# A minibinder on the helical face of a flavin reductase

The target is a flavin reductase from Catenuloplanes, possibly just one domain of it. The site is a mostly helical surface with nonpolar side chains in the middle and polar ones, including several arginines, around them. A 94-residue minibinder meets it mainly through its first two helices.

Target sequence: MNDSRITSSDAGPPGVRHIPDSAWQCARCGSEWPCESYKRTALRDYRRNRVALAMLMATYLHRFARDRPAAECVRAGARFLGWCRTRRPGRAAW

Starting binder: MKKRRRRKLLKKFIRSFKLVIRQLKREGEPVDSLDDVIVKIVAIVLALKFFDVKIDEEDVDFFVKRLVKYMKGFDSESDVKRIKKAFRAFLKED

Here is the predicted structure of the unmutated complex.
């Protein structure tokens, strides 16, 4: 149940969603995960609850960092959390 | 921030955590053990820091009491102490 988005996402394996693989790259598009398609959907779905979005991404950040050297995690905060607070025009609500 | 306003914000964090737990459950993430919950407290703390919400010891007690009541099955004195200890430890990390 996960191939309905192929026509809007460019080339990628059929039926694969924008989820992280074992290397934390997007299984569908090959980009660094979270990929742009994932971020766009997440910002839409959590548009009224950025606290929940940040918590979800913090869970993934923790999983990403769990067994990695600290040097590999220097930019992890920006990667997983830095985009969660993208400002809406005219609003700075919590 | 005034204490009353901070407590309303902390209630929003608790509701958001509930939504995140549901999402993680749909993804097959283990969420049922105390250790799983303690890992998810990292997500709460990272989100608090991301939104620059500063909390004191009374806020930690308030938050954990409501979280434990909400999650059911983790309300022993020992479980509450472990959750508070984890919360405090993660708050002090950079």
């Amino acid at each position: 149940m996960n191939d309905s988005r192929i026509t809007s996402s460019d080339a990628g394996p059929p039926g694969v969603r924008h989820i992280p693989d074992s290397a934390w790259q997007c299984a569908r598009c090959g980009s660094e995960w979270p990929c742009e398609s994932y971020k766009r959907t997440a910002l839409r779905d959590y548009r009224r609850n950025r606290v929940a979005l940040a918590m979800l991404m913090a869970t993934y950040l923790h999983r990403f960092a769990r067994d990695r050297p600290a040097a590999e995690c220097v930019r992890a905060g920006a990667r997983f959390l830095g985009w969660c607070r993208t400002r809406r025009p005219g609003r700075a609500a919590w | 921030m005034k204490k009353r306003r901070r407590r309303k914000l902390l209630k929003k964090f608790i509701r958001s955590f509930k939504l995140v737990i549901r999402q993680l459950k749909r993804e097959g993430e283990p969420v049922d053990s105390l250790d799983d919950v303690i890992v998810k407290i990292v997500a709460i703390v990272l989100a608090l820091k991301f939104f620059d919400v500063k909390i004191d010891e009374e806020d930690v007690d308030f938050f954990v009491k409501r979280l434990v009541k909400y999650m059911k099955g983790f309300d022993s004195e020992s479980d509450v102490k472990r959750i508070k200890k984890a919360f405090r430890a993660f708050l002090k990390e950079d």

Every structure and binding outcome here is computed, not measured. Each mutant is made from the best design so far, and all edits are in the binder.

## The central patch and its borders

Binder Val20, in the first helix, rests against target Ala52, Met55 and Leu56. What happens to affinity when Val20→Thr is introduced? Predicted affinity falls sharply. Threonine still touches Met55 and Leu56 and forms a hydrogen bond to the Ala52 backbone. It has nearly the shape of valine, so the likely cost is burying a hydroxyl among nonpolar groups.

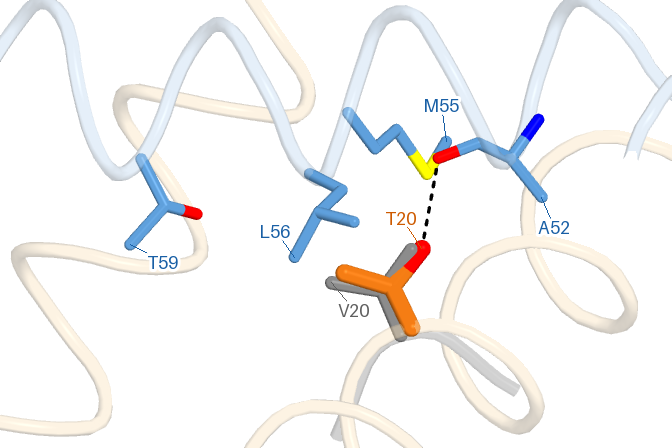
Val20→Thr beside target Ala52, Met55, Leu56 and Thr59, with the old side chain gray, the new one orange and target residues blue. Only one of the repeated predictions is pictured each time, with dashes for its possible hydrogen bonds; the text goes by what most predictions agree on, which may be fewer bonds.

In the second helix, Val42 touches target His62, Phe50 lies against target Ala54, Leu81, Cys84 and Arg85, and Phe51 meets target Arg50, Val51, Ala54, Arg85 and Trp94. Does Val42→Gly/Phe50→Ile/Phe51→Tyr damage the interface? Yes, binding is predicted to suffer. Glycine loses His62, isoleucine keeps only Arg85, and tyrosine retains Arg50 and Val51, adding a hydrogen bond to the Arg50 backbone. Lost packing probably matters, though no single edit can be blamed.

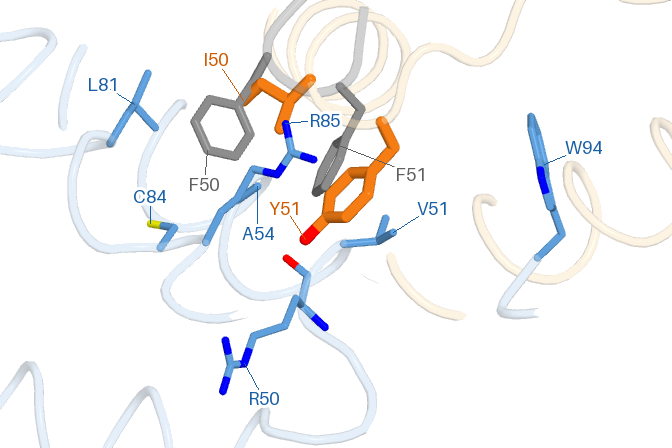
Phe51→Tyr and Phe50→Ile with target Arg50, Val51, Ala54, Leu81, Cys84, Arg85 and Trp94.

Glu29, in the loop between the two helices, forms a salt bridge with target Arg63. How would Glu29→Pro change the interaction? It is predicted to weaken it greatly. The mutant cannot be placed reliably on the target, so its contacts are unknown. Proline removes the charge and restricts the backbone, and either could contribute.

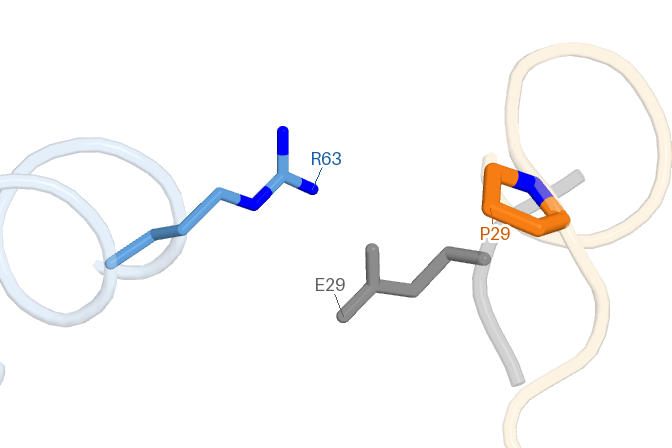
Glu29→Pro near target Arg63, with the mutant laid onto the earlier design's pose.

Binder Ser16 hydrogen-bonds to target Asn49 and touches Val51, Ala52 and Met55. Would we expect Ser16→Ala to bind less well than the best design so far? No, better binding is predicted, and the edit is carried forward. Alanine gives up the hydrogen bond and sits against Val51 and Ala52. A small nonpolar group may suit this spot because it is easier to remove from water than a hydroxyl.

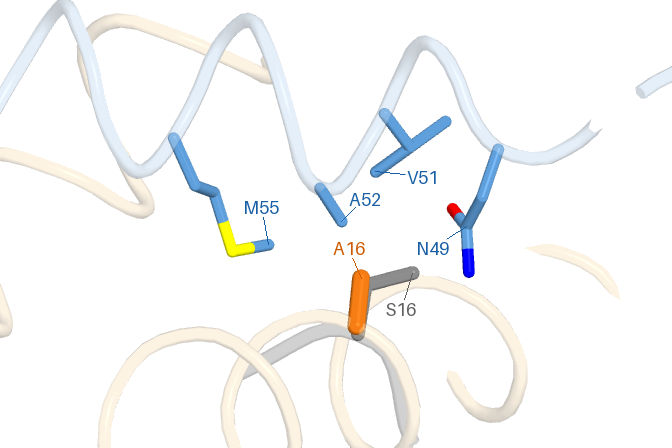
Ser16→Ala with target Asn49, Val51, Ala52 and Met55.

Ala16 now faces target Val51 and Ala52, Glu27 hydrogen-bonds to target Tyr60, and Phe51 covers target Arg50, Val51, Ala54 and Trp94. What does Ala16→Arg/Glu27→Ile/Phe51→Leu do for binding? It severely impairs predicted binding, and no dependable arrangement of the complex emerges. Arginine may crowd a tight space, but the lost hydrogen-bonding group and aromatic ring are also plausible causes.

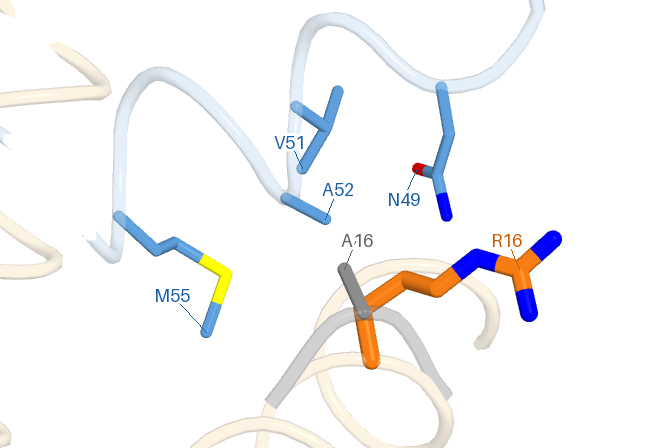
Ala16→Arg with target Asn49, Val51, Ala52 and Met55.

With Ala16 in place, Glu29 still pairs with target Arg63. What happens to affinity when Glu29→Pro enters this background? Computed affinity falls. Proline makes no lasting contact, and the second helix loses the contacts of Ala43 with target Ala58 and Thr59 and of Ile44 with target Met55. This suggests that the loop helps position that helix as well as supplying a charge.

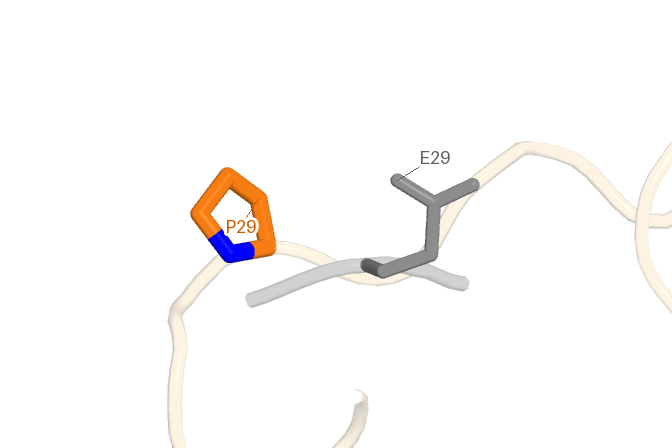
Glu29→Pro, with the old binder laid onto the new pose and no target residue near enough to draw.

## The polar rim and the first helix

Glu27 hydrogen-bonds to target Tyr60, while Val39 just grazes target His62 and Val42 leans on it. Does Glu27→Asp/Val39→Ile/Val42→Arg harm the interface? No, it is predicted to benefit binding, and all three edits join Ala16. Aspartate keeps the Tyr60 bond, arginine stays against His62, and isoleucine reaches both His62 and target Arg66. Binder Glu29 also settles against target Tyr60 and Arg63, and Leu46 against target Leu81. The rim seems to fit more closely, but the credit belongs to the edits as a group.

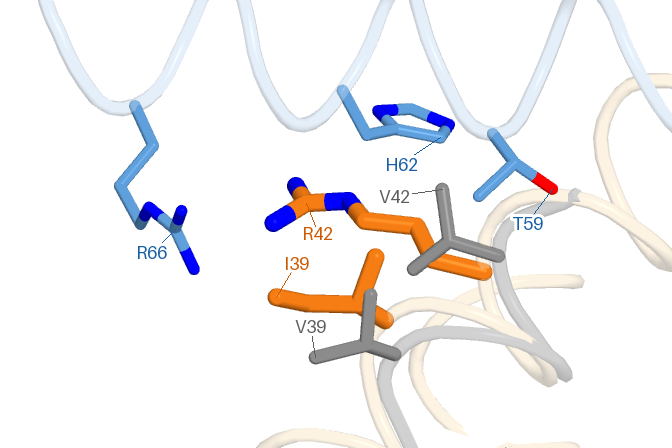
Val39→Ile and Val42→Arg with target Thr59, His62 and Arg66.

Leu19 brushes target Asn49, Arg42 lies on target His62, and Ile44 meets target Met55. How would Leu19→Met/Arg42→Tyr/Ile44→Ala change the interaction? The modelled interaction weakens. Methionine reaches target Tyr46 and Ala52, and tyrosine keeps His62, but alanine scarcely reaches Met55 and binder Ile39 loses target Arg66. New contacts at the edge may not repay thinner packing in the middle.

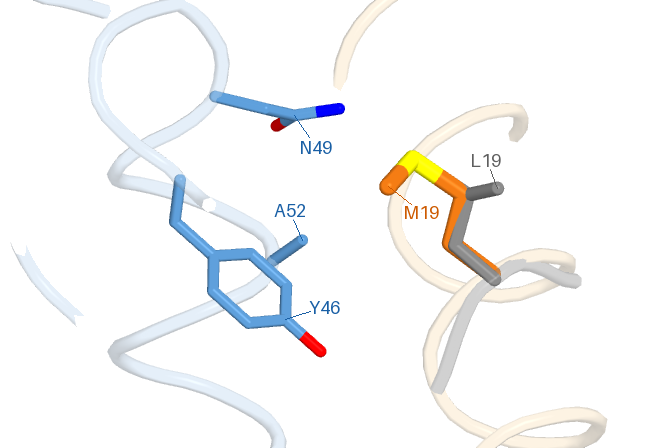
Leu19→Met with target Tyr46, Asn49 and Ala52.

Val20 still sits among target Ala52, Met55 and Leu56. Would we expect Val20→Thr to bind less well than the best design so far? Yes, weaker binding is predicted. The hydrogen bond to the Ala52 backbone appears again, while binder Glu29 loses target Tyr60. A loss in both backgrounds supports the idea that this position needs a nonpolar side chain.

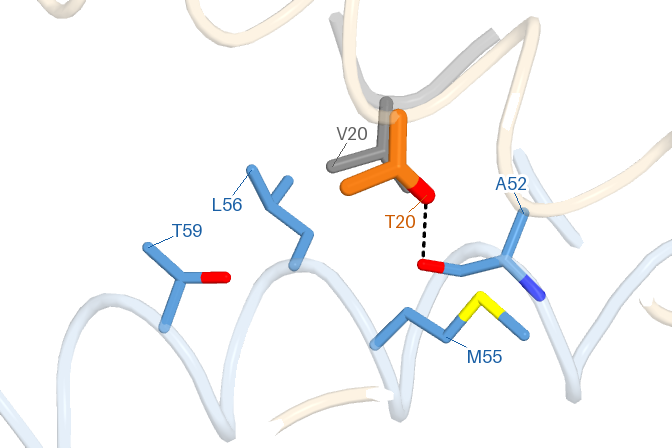
Val20→Thr with target Ala52, Met55, Leu56 and Thr59.

Lys11, in the first helix, has no consistent partner on the target. What does Lys11→Asn do for binding? It has little predicted effect, and lysine stays. Asparagine finds no partner either, as one would expect for a position outside the interface.

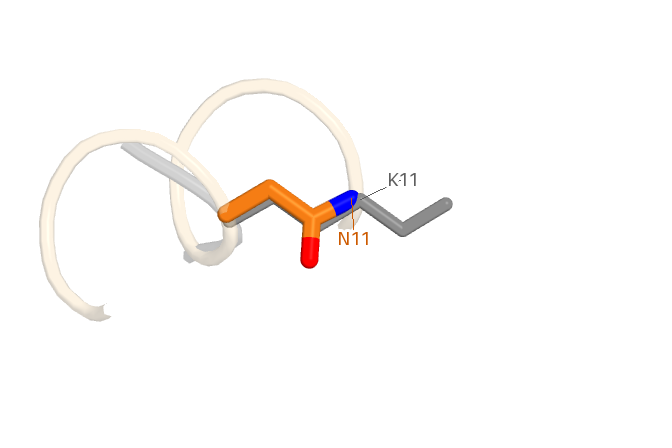
Lys11→Asn, with no target residue close enough to show.

## Along the second helix

Gln23 touches target Leu56, Ala43 fits against target Ala58 and Thr59, and Phe50 spans target Ala54, Leu81, Cys84 and Arg85. What happens to affinity with Gln23→Tyr/Ala43→Ile/Phe50→Asp? Predicted affinity drops steeply. Tyrosine loses Leu56 and isoleucine keeps alanine's partners. Aspartate touches only Leu81, and the hydrogen bond from the binder backbone to Arg85 is gone. Putting a charge where a ring was packed is a likely cause, although this mutant does not isolate it.

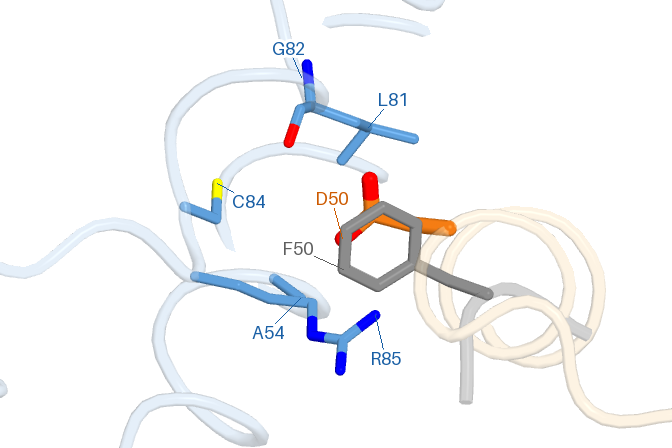
Phe50→Asp with target Ala54, Leu81, Gly82, Cys84 and Arg85.

Lys40 makes no persistent target contact in the best design so far. How would Lys40→Ala change the interaction? It is predicted to weaken it. Alanine makes no such contact either, and binder Ala16 even gains target Met55, so the contacts do not explain this result.

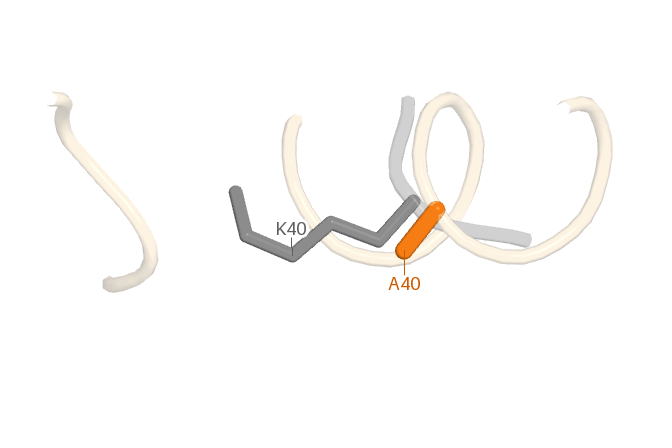
Lys40→Ala, with no target residue within drawing distance.

The methyl group of binder Ala43 nestles against target Ala58 and Thr59. Does Ala43→Gly damage the interface? Yes, computed binding suffers. Glycine only skims target Met55, Ala58 and Thr59, while Ile39 loses target Arg66 and Leu46 loses target Leu81. Removing the methyl probably leaves a gap, and glycine may also make the helix less stable.

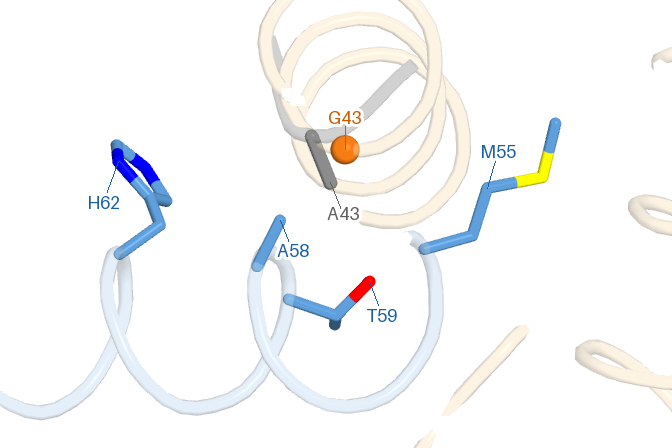
Ala43→Gly with target Met55, Ala58, Thr59 and His62.

Phe13 covers target Val51, Met55 and Trp94, Arg42 touches target His62, and Ala43 meets target Ala58 and Thr59. Would we expect Phe13→Ala/Arg42→Tyr/Ala43→Gln to bind less well? Yes, the prediction is for weaker binding. Glutamine keeps both partners and adds a hydrogen bond to Thr59, but Ala13 retains only a faint touch on Trp94 and tyrosine leaves His62. The missing Phe13 ring may outweigh the new bond, though the edits cannot be separated.

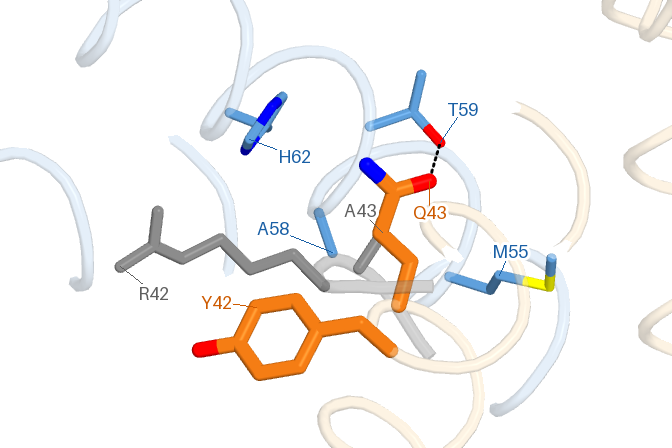
Ala43→Gln and Arg42→Tyr with target Met55, Ala58, Thr59 and His62.

Arg42 rests on target His62, Leu46 on target Ala58, Leu61 and Leu81, and Phe51 on target Arg50, Val51, Ala54 and Trp94. What does Arg42→Gln/Leu46→Trp/Phe51→Leu do for binding? It impairs predicted binding. The binder shifts, leaving glutamine without a partner, tryptophan on Ala54, and leucine on target Arg91 and Trp94. Binder Phe13 also loses target Met55. The bulky Trp46 may push the helix out of place, but the other edits could share responsibility.

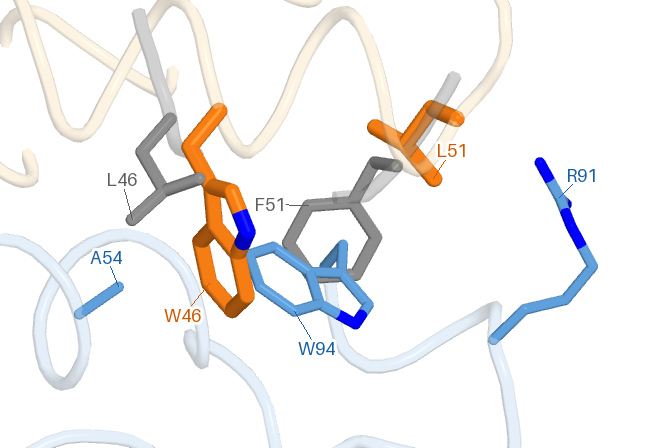
Phe51→Leu and Leu46→Trp with target Ala54, Arg91 and Trp94, the old binder laid onto the new pose.

## The binder's outer surface and the middle of its second helix

Asp79, in the binder's fourth helix, does not engage the target. What happens to affinity with Asp79→Asn? Predicted affinity holds about steady, and the edit is not kept. Asparagine does not engage it either, so this charge probably matters little. Binder Lys12 gains a hydrogen bond to the backbone of target Trp94 without evident benefit.

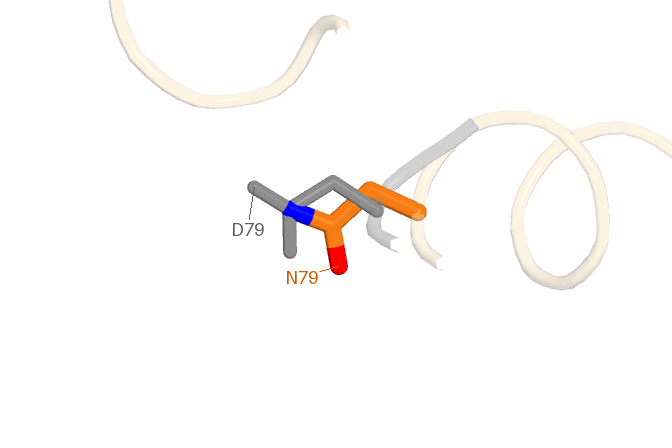
Asp79→Asn, with no target residue near enough to appear.

Arg26, late in the first helix, has no regular target contact. Does Arg26→Lys harm the interface? No, binding is expected to hold, and arginine stays. Lysine also lacks a partner and preserves the positive charge, which probably explains the similar result.

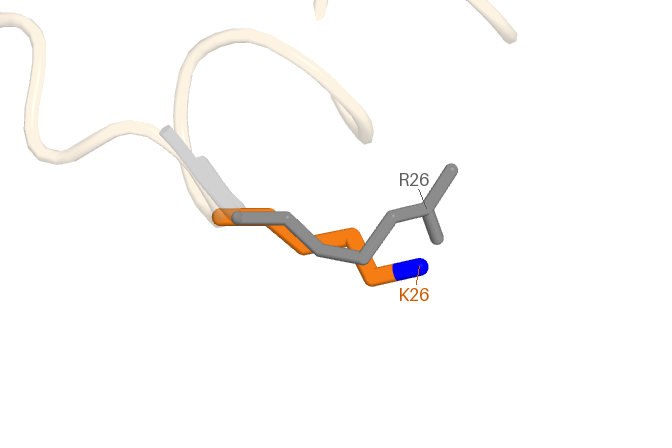
Arg26→Lys, with no target residue close enough to draw.

Binder Leu46 lies against target Ala58, Leu61 and Leu81. How would Leu46→Thr change the interaction? It is predicted to strengthen it, and the edit is kept. Threonine gives up Leu61 and Leu81, keeps Ala58 and hydrogen-bonds to target His62. Target Arg17 now forms a hydrogen bond with the backbone of binder Arg26 and a salt bridge with Asp27, although binder Lys40 comes near the like-charged target Arg63. The hydroxyl has a polar side chain to pair with here, unlike at position 20, and the smaller residue may let the binder settle differently.

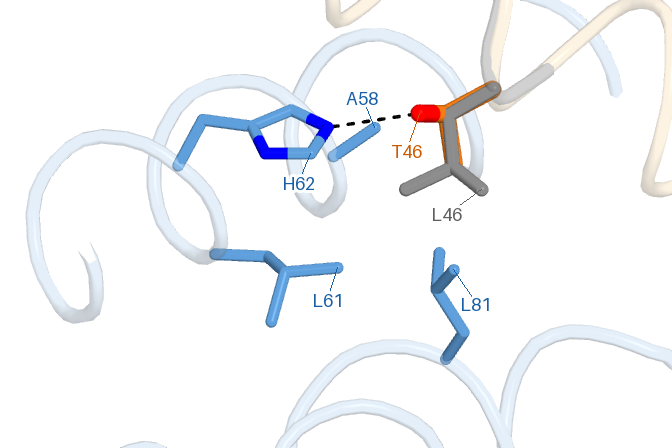
Leu46→Thr with target Ala58, Leu61, His62 and Leu81.

## The whole interface

The best design overall carries Ser16→Ala/Glu27→Asp/Val39→Ile/Val42→Arg/Leu46→Thr. It is predicted to bind far better than the start, with a confidently modelled interface.

Final binder: MKKRRRRKLLKKFIRAFKLVIRQLKRDGEPVDSLDDVIIKIRAIVTALKFFDVKIDEEDVDFFVKRLVKYMKGFDSESDVKRIKKAFRAFLKED

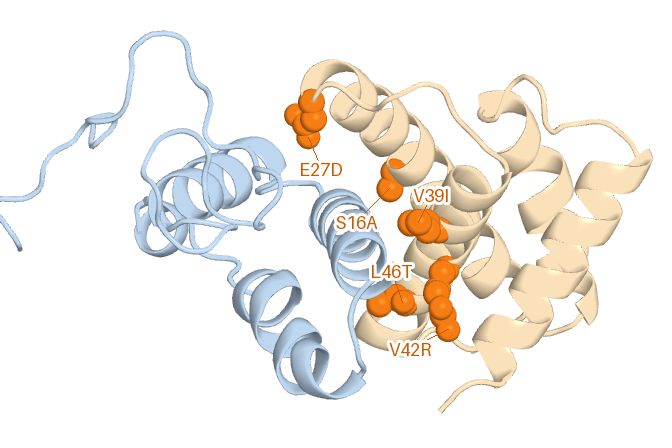
The final complex, with the target pale blue, the binder pale orange and side chains that differ from the start as orange spheres.

What, then, does this target want? The predictions favor a nonpolar center, with binder Phe13, Phe17, Val20, Ile44 and Ala47 around target Met55, and alanine at binder positions 16 and 43, where the helices come close. At one end they favor keeping Phe50 and Phe51 around target Ala54, although those rings change only alongside other edits.

Along the polar rim, they favor acidic side chains facing arginines: binder Asp27, Glu29 and Asp36 pair with target Arg17, Arg63 and Arg66, respectively. Target His62 suits the small hydrogen-bonding Thr46, with Arg42 against it and Ile39 nearby, though the support for Asp27, Ile39 and Arg42 is shared.

The predictions argue against a hydroxyl at binder position 16 or 20, proline at 29, glycine at 43 and, for unclear reasons, alanine at 40. Mutants with bulky residues at 16, 43 or 46 also fare poorly, always in combination with other edits. Overall, they favor hydrogen bonds where the target offers a polar side chain, and snug nonpolar packing across the middle.